# Nanobody variants against a DUF1476 family protein

The target is a DUF1476 family protein from Rhodospirillales, or possibly one domain of it. The site is a helical surface where nonpolar side chains lie among lysines, arginines and glutamates.

Target sequence: MTGNDNAFDDRKKSQEAKYKMDEERQFKLRARRNKLLGLWAAAQMGLSDAEAAEFAKEAVMIGLEAPNDEQFILRLCKRAGEIDESRLVEELSRAEEQAEKQIAAEFPTALDTDHEQVGG

Starting nanobody: EVQLVESGGGLVQPGGSLTLSCAASGFTFSVSIMAWYRQAPGKKRELVAGVLSSGRTSYMDSVKGRFTISRDNAKNSVYLQMNSLRAEDTAVYYCAATEFVRGGAIKIYWGQGTLVTVSS

Folding the sequences together gives this model.
């Protein structure tokens, strides 16, 4: 090492940046999924556009509270009232798939980007 | 530049009260979920209370009846009134904002935190 402490620091910074980016991506995915599920539920409830937008925000907040997806669904089901839990679980899978597609289209990762950097 | 600046933390006796404040700038406050999180030494950060742009609130079970979250959209500020404080409420408290951005994006911003110590 030519006195370059940065080699260790650079690897640590790279790992921390990758971990931070992955964590932020997981947050965005979960928030988007929960928004989409809330919008779907609002449509089933016959809510107006303004009411649906607010319900979707509530779904996101419930997801921030909930320790896992099971608790998220249970709590959302209480707010949705008339929608069977099994329907919410079924739509959660669809909402997650859609969220992944939307996030990938909006925020391409280095893995999705075609660039000259490959192989160095 | 997004800024979330907390204030109001300090040392307080059990049973005492504190009001935390968070002044926000650099994002669209009026459409954001505002929240307080806390992190005690050696523990994971946890949601304490949240408030939607509509005024709808949510609280973790252990603080219900003791803490009140509120927001002032005109001042871009959010508050946490903490009453009947207990030793287990000792933590660094973080203001957080979940912004619903045009085009469907959802972003989260964090303050630097304010320390609350509840001790005899």
């Amino acid at each position: 090492m030519t006195g370059n402490d940065n080699a260790f620091d650079d690897r640590k910074k790279s790992q921390e940046a990758k971990y931070k980016m992955d964590e932020e991506r997981q947050f965005k995915l979960r928030a988007r999924r929960n928004k989409l599920l809330g919008l779907w539920a609002a449509a089933q409830m016959g809510l107006s556009d303004a009411e649906a937008a607010e319900f979707a925000k509530e779904a996101v907040m419930i997801g921030l509270e909930a320790p896992n997806d099971e608790q998220f669904i249970l709590r959302l089901c209480k707010r949705a009232g008339e929608i069977d839990e099994s329907r919410l679980v079924e739509e959660l899978s669809r909402a997650e798939e859609q969220a992944e597609k939307q996030i990938a289209a909006e925020f391409p990762t280095a893995l999705d980007t075609d660039h000259e950097q490959v192989g160095g | 530049e997004v800024q979330l600046v907390e204030s109001g933390g300090g040392l307080v006796q059990p049973g005492g009260s504190l009001t935390l404040s968070c002044a926000a700038s650099g994002f669209t406050f009026s459409v954001s979920i505002m929240a307080w999180y806390r992190q005690a030494p050696g523990k994971k950060r946890e949601l304490v209370a949240g408030v939607l742009s509509s005024g709808r609130t949510s609280y973790m079970d252990s603080v219900k009846g003791r803490f009140t979250i509120s927001r002032d959209n005109a001042k871009n500020s959010v508050y946490l009134q903490m009453n009947s404080l207990r030793a287990e409420d000792t933590a660094v408290y973080y203001c957080a904002a979940t912004e619903f951005v045009r085009g469907g994006a959802i972003k989260i911003y964090w303050g630097q935190g304010t320390l609350v110590t509840v001790s005899s």

Residues are numbered sequentially along each chain, not by an antibody scheme. All structures and binding changes here come from a model's predictions for each variant, not from measurements.

At the start, the binder's CDR1 rests on target V60 and M61, and CDR2 meets target K57, E58, M61 and E65. CDR3 reaches target F27, A31, R32, K35, K57 and V60, while framework L47 covers target L64 and E65. Each variant is built on and compared with the parent, the best design up to that point.

## The base of CDR3 and CDR1

Is predicted binding to the target diminished in the T98F variant? No, it is greatly enhanced. Binder T98, at the base of CDR3, only grazes target F27 and L64. Phenylalanine settles against L64, and further contacts appear: binder Y37 and W110 meet target F27, and binder I108 meets target K28. The larger, nonpolar ring probably fills space that threonine leaves open and helps seat its neighbours. T98F is carried forward.

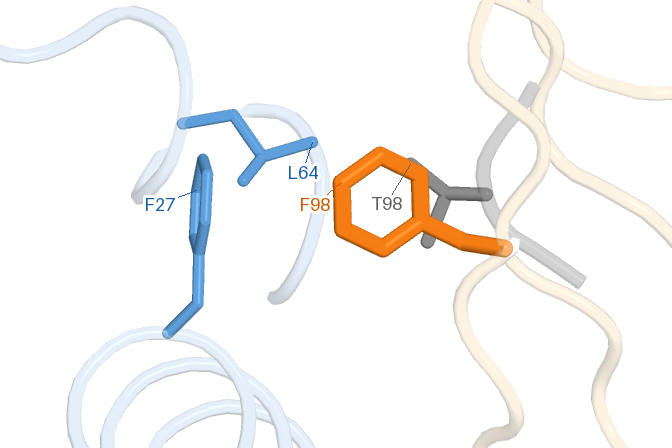
Binder T98F beside target F27 and L64, with the old side chain in gray, the new one in orange and target residues in blue. The close-ups each come from a single predicted structure, whose polar contacts are dashed; the text counts only contacts that most of the models share.

Is the I33L variant predicted to be a stronger or weaker binder than the parent? Stronger. In CDR1, isoleucine touches target V60 and M61, whereas leucine keeps only M61. Binder F98 gains contact with target F27, and binder S58 loses its packing against target E65. The two side chains are alike in size and hydrophobicity, so shape is the likely cause: moving the branch away from the backbone may let the surrounding residues fit better. I33L joins T98F in the parent.

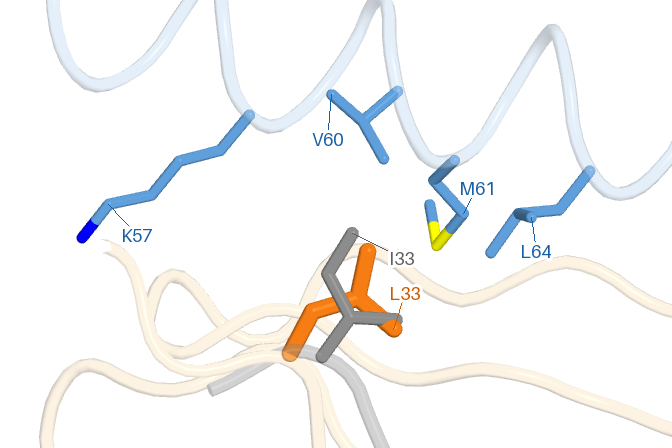
Binder I33L with target K57, V60, M61 and L64.

## Along CDR2 and CDR3

Is S58R+A105W likely to strengthen predicted binding? No, it probably weakens it. In CDR2, S58 lies against target M61 and hydrogen bonds to E65. Arginine contacts target M61, I62 and E65 and forms a salt bridge with E65, but also brings its positive charge near target R75. In CDR3, A105 only skims target R32, K35 and E106, while tryptophan leans on E106. Repulsion or added bulk could outweigh the new contacts, but the pair does not show which mutation is responsible. Neither is kept.

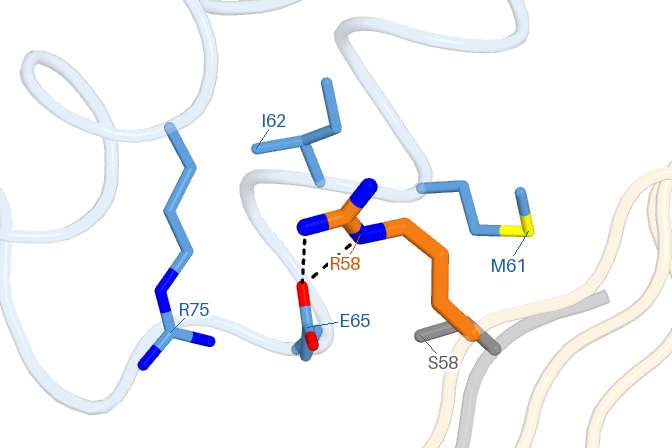
Binder S58R with target M61, I62, E65 and R75.

Is modelled binding diminished in the A105D variant? Yes, it is diminished. In place of alanine's glancing contacts, aspartate forms salt bridges with target K28 and R32, yet sits close to the negative target E106. That repulsion, with the cost of stripping water from a carboxylate, may exceed what the bridges return. The loop may also simply prefer a small residue here. The parent keeps A105.

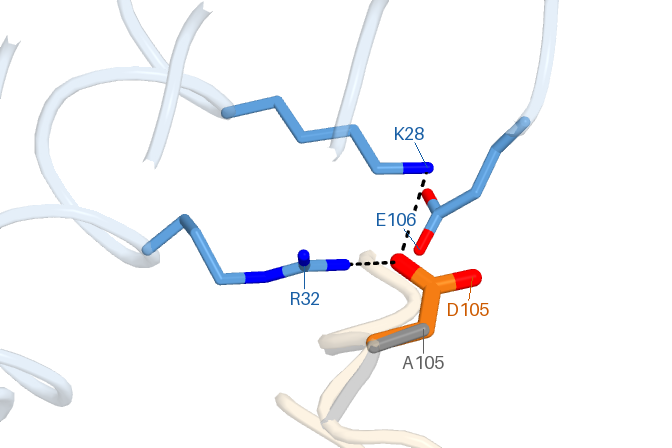
Binder A105D among target K28, R32 and E106.

Is the K107L variant expected to bind more strongly or more weakly than the parent? Neither; it is about on par. This CDR3 position makes no lasting contact with the target as lysine or as leucine. A nonpolar side chain presumably adds little when it has no surface to bury against, and the mutation is not taken up.

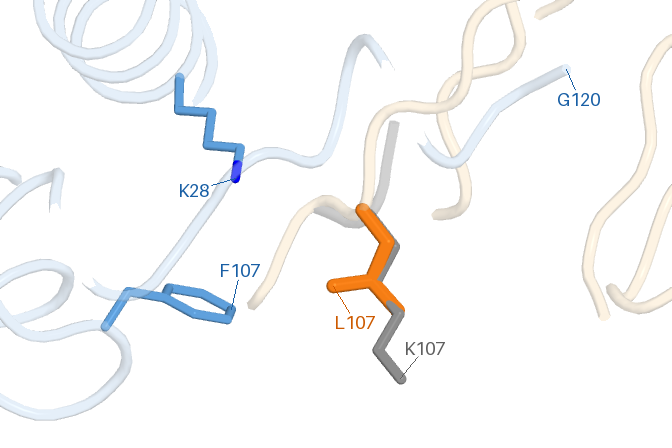
Binder K107L with target K28, F107 and G120.

Is F100Q likely to strengthen binding? No, it is predicted to weaken it sharply. F100 in CDR3 lies against target K35, K57 and V60, a setting that suits a ring because lysines offer long hydrocarbon stems beneath their charged tips. With glutamine, the nanobody has no reliable placement on the target, so there are no new contacts to read. Loss of that nonpolar packing is a plausible cause. F100 stays.

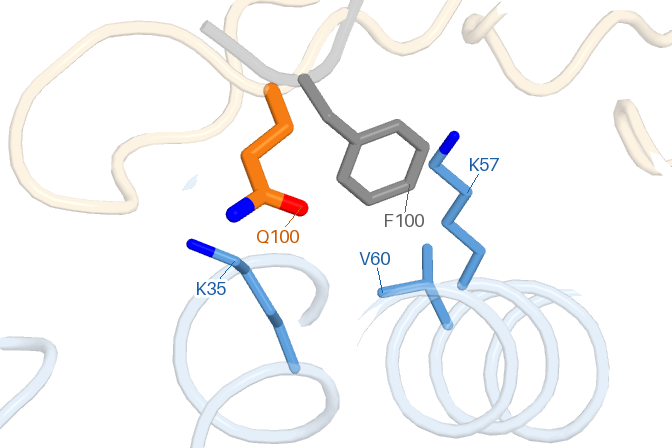
Binder F100Q with target K35, K57 and V60.

Is computed binding diminished in the S53N variant? No, it is essentially unchanged. Serine in CDR2 brushes target E54 and K57, and the longer asparagine hydrogen bonds to both. Such bonds may largely replace ones already made with water, leaving little net gain. The parent retains S53.

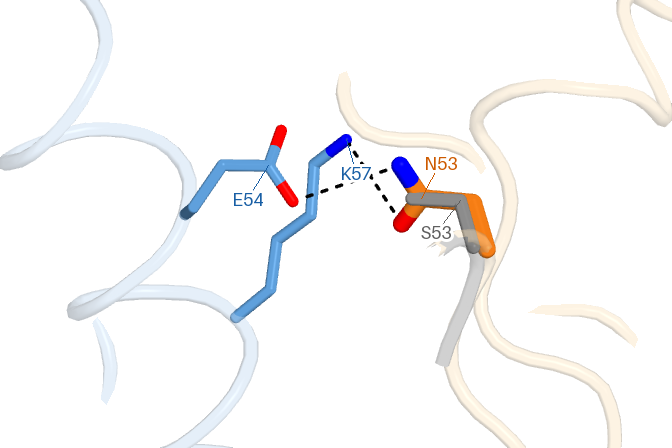
Binder S53N beside target E54 and K57.

Is the G104Y variant a stronger or weaker binder in the prediction? Neither; it roughly matches the parent. The backbone of G104 in CDR3 hydrogen bonds to target R32 and K35. Tyrosine keeps the bond to R32, loses the one to K35, and lays its ring against target R32, L36, L39 and Q102. The backbones of binder V101 and G103 now bond to target K35, and binder S53 bonds to target K57. The contacts do not explain why these additions bring no gain. G104 remains.

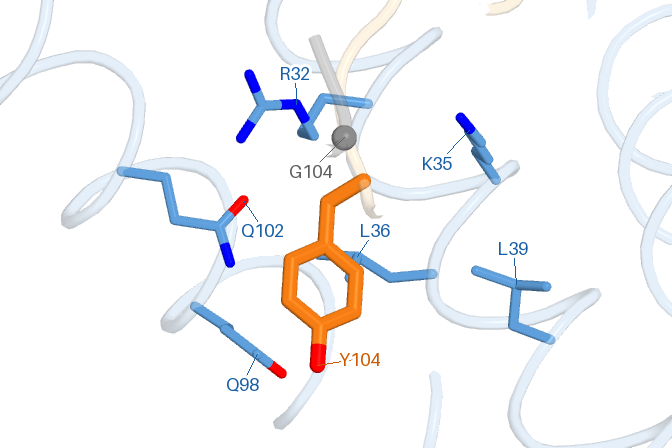
Binder G104Y with target R32, K35, L36, L39, Q98 and Q102.

Is I108P likely to strengthen modelled binding? No, it probably weakens it. I108 in CDR3 rests on target F27. Proline touches both F27 and K28, but the binder's framework W110 loses its contact with F27. Proline restricts the backbone and lacks an amide hydrogen, so it may bend this stretch enough to displace the tryptophan. The parent keeps I108.

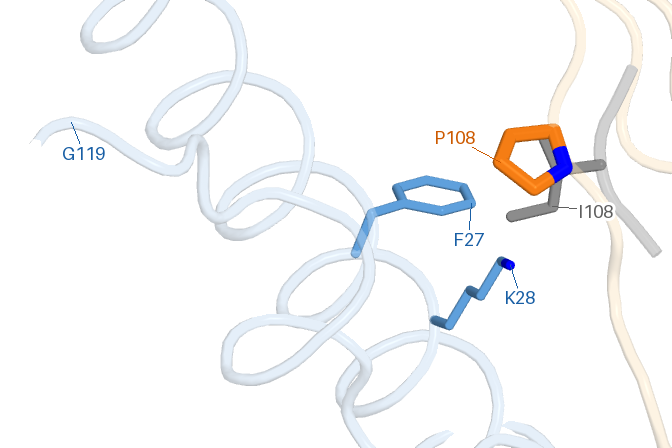
Binder I108P with target F27, K28 and G119.

## The CDR2 face

Is predicted binding diminished in the L52W variant? Yes, severely. Binder L52 nestles against target K57, E58 and M61, and with tryptophan the complex can no longer be modelled with confidence. The likeliest reading is that the broad, rigid indole does not fit a space that holds leucine. The mutation is dropped.

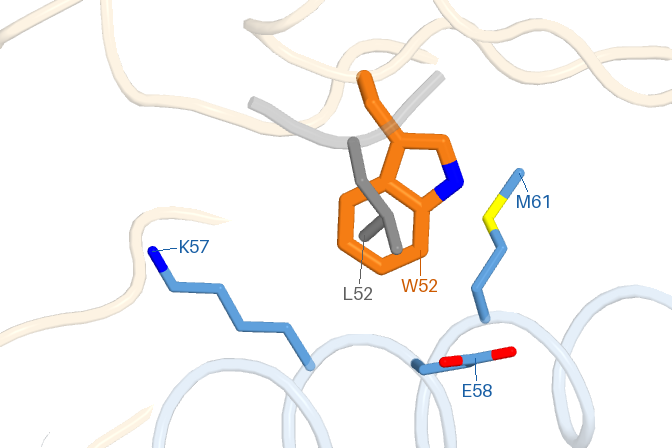
Binder L52W with target K57, E58 and M61.

Is the L52I variant computed to be a stronger or weaker binder than the parent? Neither; the two are about level. Isoleucine preserves the contacts with target K57, E58 and M61. Binder L33 also reaches target V60, and binder S53 hydrogen bonds to target E54 and K57, without clear benefit. Together with L52W, this suggests that the position tolerates different branching far better than extra bulk. L52 stays.

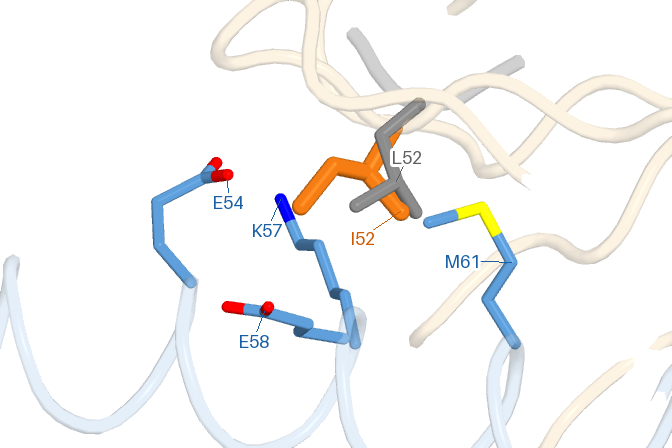
Binder L52I with target E54, K57, E58 and M61.

Is R56N likely to strengthen binding? No, it is expected to weaken it. Binder R56 stretches across target E58 and M61 and forms a salt bridge with E58, though it lies near the positive target R79. The shorter, neutral asparagine hardly reaches E58 or M61. Losing the packing and the bridge appears to cost more than relief from R79 returns, so R56 is retained.

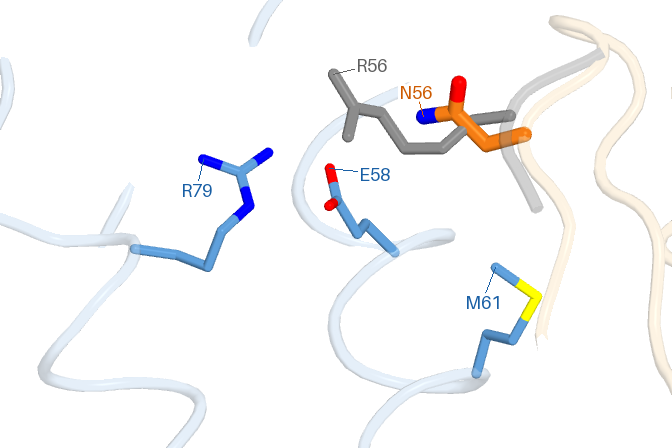
Binder R56N with target E58, M61 and R79.

Is modelled binding diminished in the S54N variant? No, it stays about the same. Serine and asparagine at this binder position both make only marginal contact with target E54. Exchanging one small polar residue for another seems to matter little at the rim of the site, and the parent is unchanged.

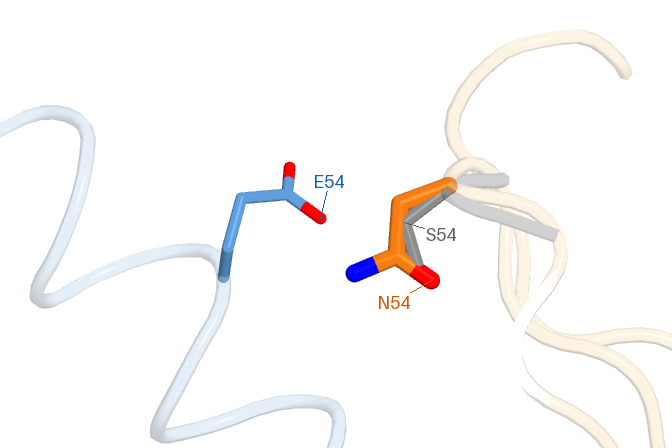
Binder S54N beside target E54.

Is the R56S+A105S variant predicted to bind more strongly or more weakly than the parent? More weakly. Serine at binder position 56 gives up the salt bridge with target E58 and most of the contact with E58 and M61. At position 105 in CDR3, serine skims target R32, K35 and E106 much as alanine does. The resemblance to R56N points toward the missing arginine, although a contribution from A105S cannot be excluded. Neither is carried forward.

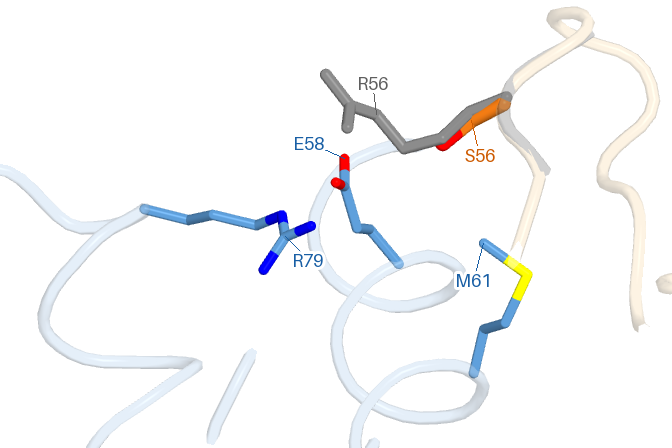
Binder R56S with target E58, M61 and R79.

## CDR1 and the CDR3 loop

Is L33F+F100Y likely to strengthen computed binding? No, it probably weakens it greatly. In the parent, binder L33 touches target M61, and binder F100 sits against target K35, K57 and V60. The variant yields no trustworthy bound arrangement. Both mutations add bulk, and tyrosine also adds a hydroxyl that needs a hydrogen-bond partner if buried. Either or both could spoil the fit, and the parent keeps L33 and F100.

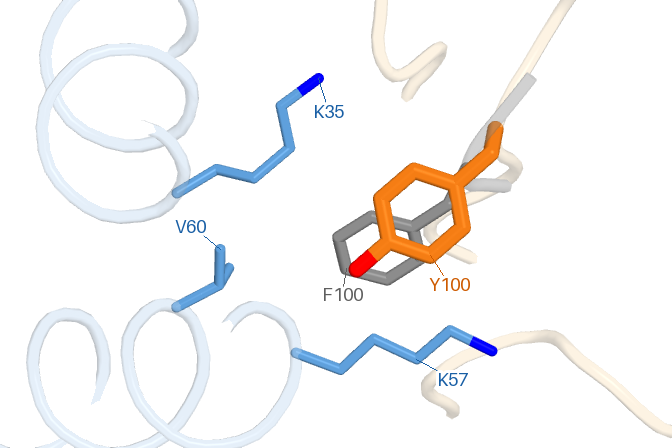
Binder F100Y, with the variant laid onto the parent's pose, beside target K35, K57 and V60.

Is predicted binding diminished in the I106Q variant? Yes, by a wide margin. I106 in CDR3 presses against target A31 and K35. Glutamine still touches A31 and hydrogen bonds to its backbone, but the K35 contact disappears, as does that between binder F98 and target F27. The new polar bond seems a poor substitute for a branched, nonpolar side chain that may help hold the loop in place. I106 stays.

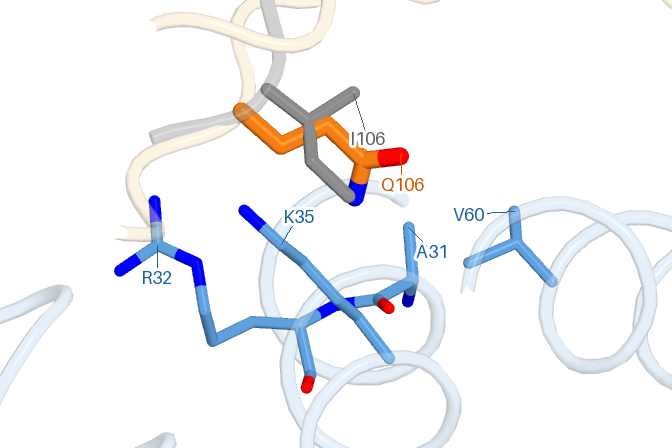
Binder I106Q with target A31, R32, K35 and V60.

Is the V31S+R102S variant expected to be a stronger or weaker binder than the parent? Stronger. In CDR1, position 31 hydrogen bonds to target K57 through its backbone, whether it is valine or serine. In CDR3, R102 has no persistent target contact, while serine just brushes target K35. Removing a positive charge near that lysine might help, as might a more polar residue in CDR1, but the contacts hardly change and neither mutation is tested alone. Both are carried forward.

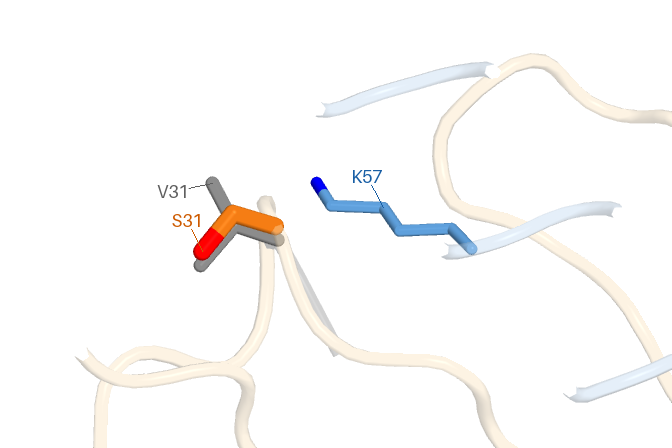
Binder V31S beside target K57.

## The whole interface

The best design in the series is V31S+I33L+T98F+R102S, which is predicted to bind far better than the starting nanobody and has a confidently modelled interface.

Its sequence: EVQLVESGGGLVQPGGSLTLSCAASGFTFSSSLMAWYRQAPGKKRELVAGVLSSGRTSYMDSVKGRFTISRDNAKNSVYLQMNSLRAEDTAVYYCAAFEFVSGGAIKIYWGQGTLVTVSS

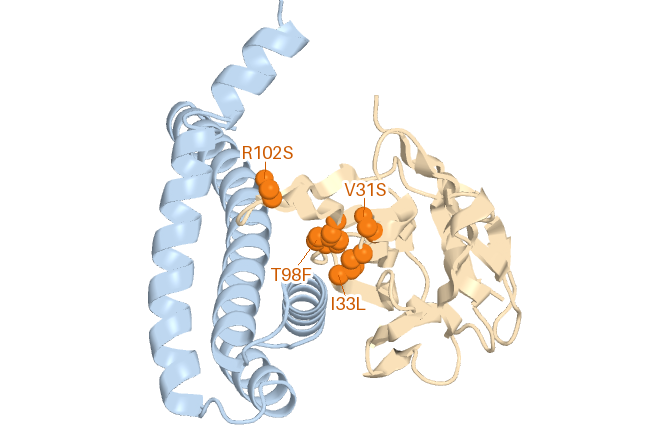
The whole final complex, with the target in pale blue, the binder in pale orange and the side chains that differ from the start as orange spheres.

The predictions favor a binder that covers target F27, A31, V60, M61 and L64 with closely fitted nonpolar side chains. In CDR3, that means phenylalanine at 98 and 100 and isoleucine at 106 and 108, supported by framework Y37, L47 and W110. Leucine is preferred at binder position 33, and either leucine or isoleucine serves at 52.

Around this core, the predictions favor arginine over short polar residues at binder position 56. Its reach may matter as well as its charge, since in the best design it still lies on target M61 without the salt bridge to E58. Serines at binder positions 31 and 102 are favored as a pair. The target's lysines are held through the binder's backbone, with S31 bonding to target K57, and V101, G103 and A105 to target K35.

The predictions disfavor glutamine in place of binder F100 or I106, tryptophan at 52, proline at 108 and aspartate at 105, along with the pairs L33F+F100Y and S58R+A105W. The mutations tried at binder positions 53, 54, 104 and 107 make little difference, even where they add contacts. On this target, predicted binding depends more on the fit of the nonpolar core than on extra bonds around its edge.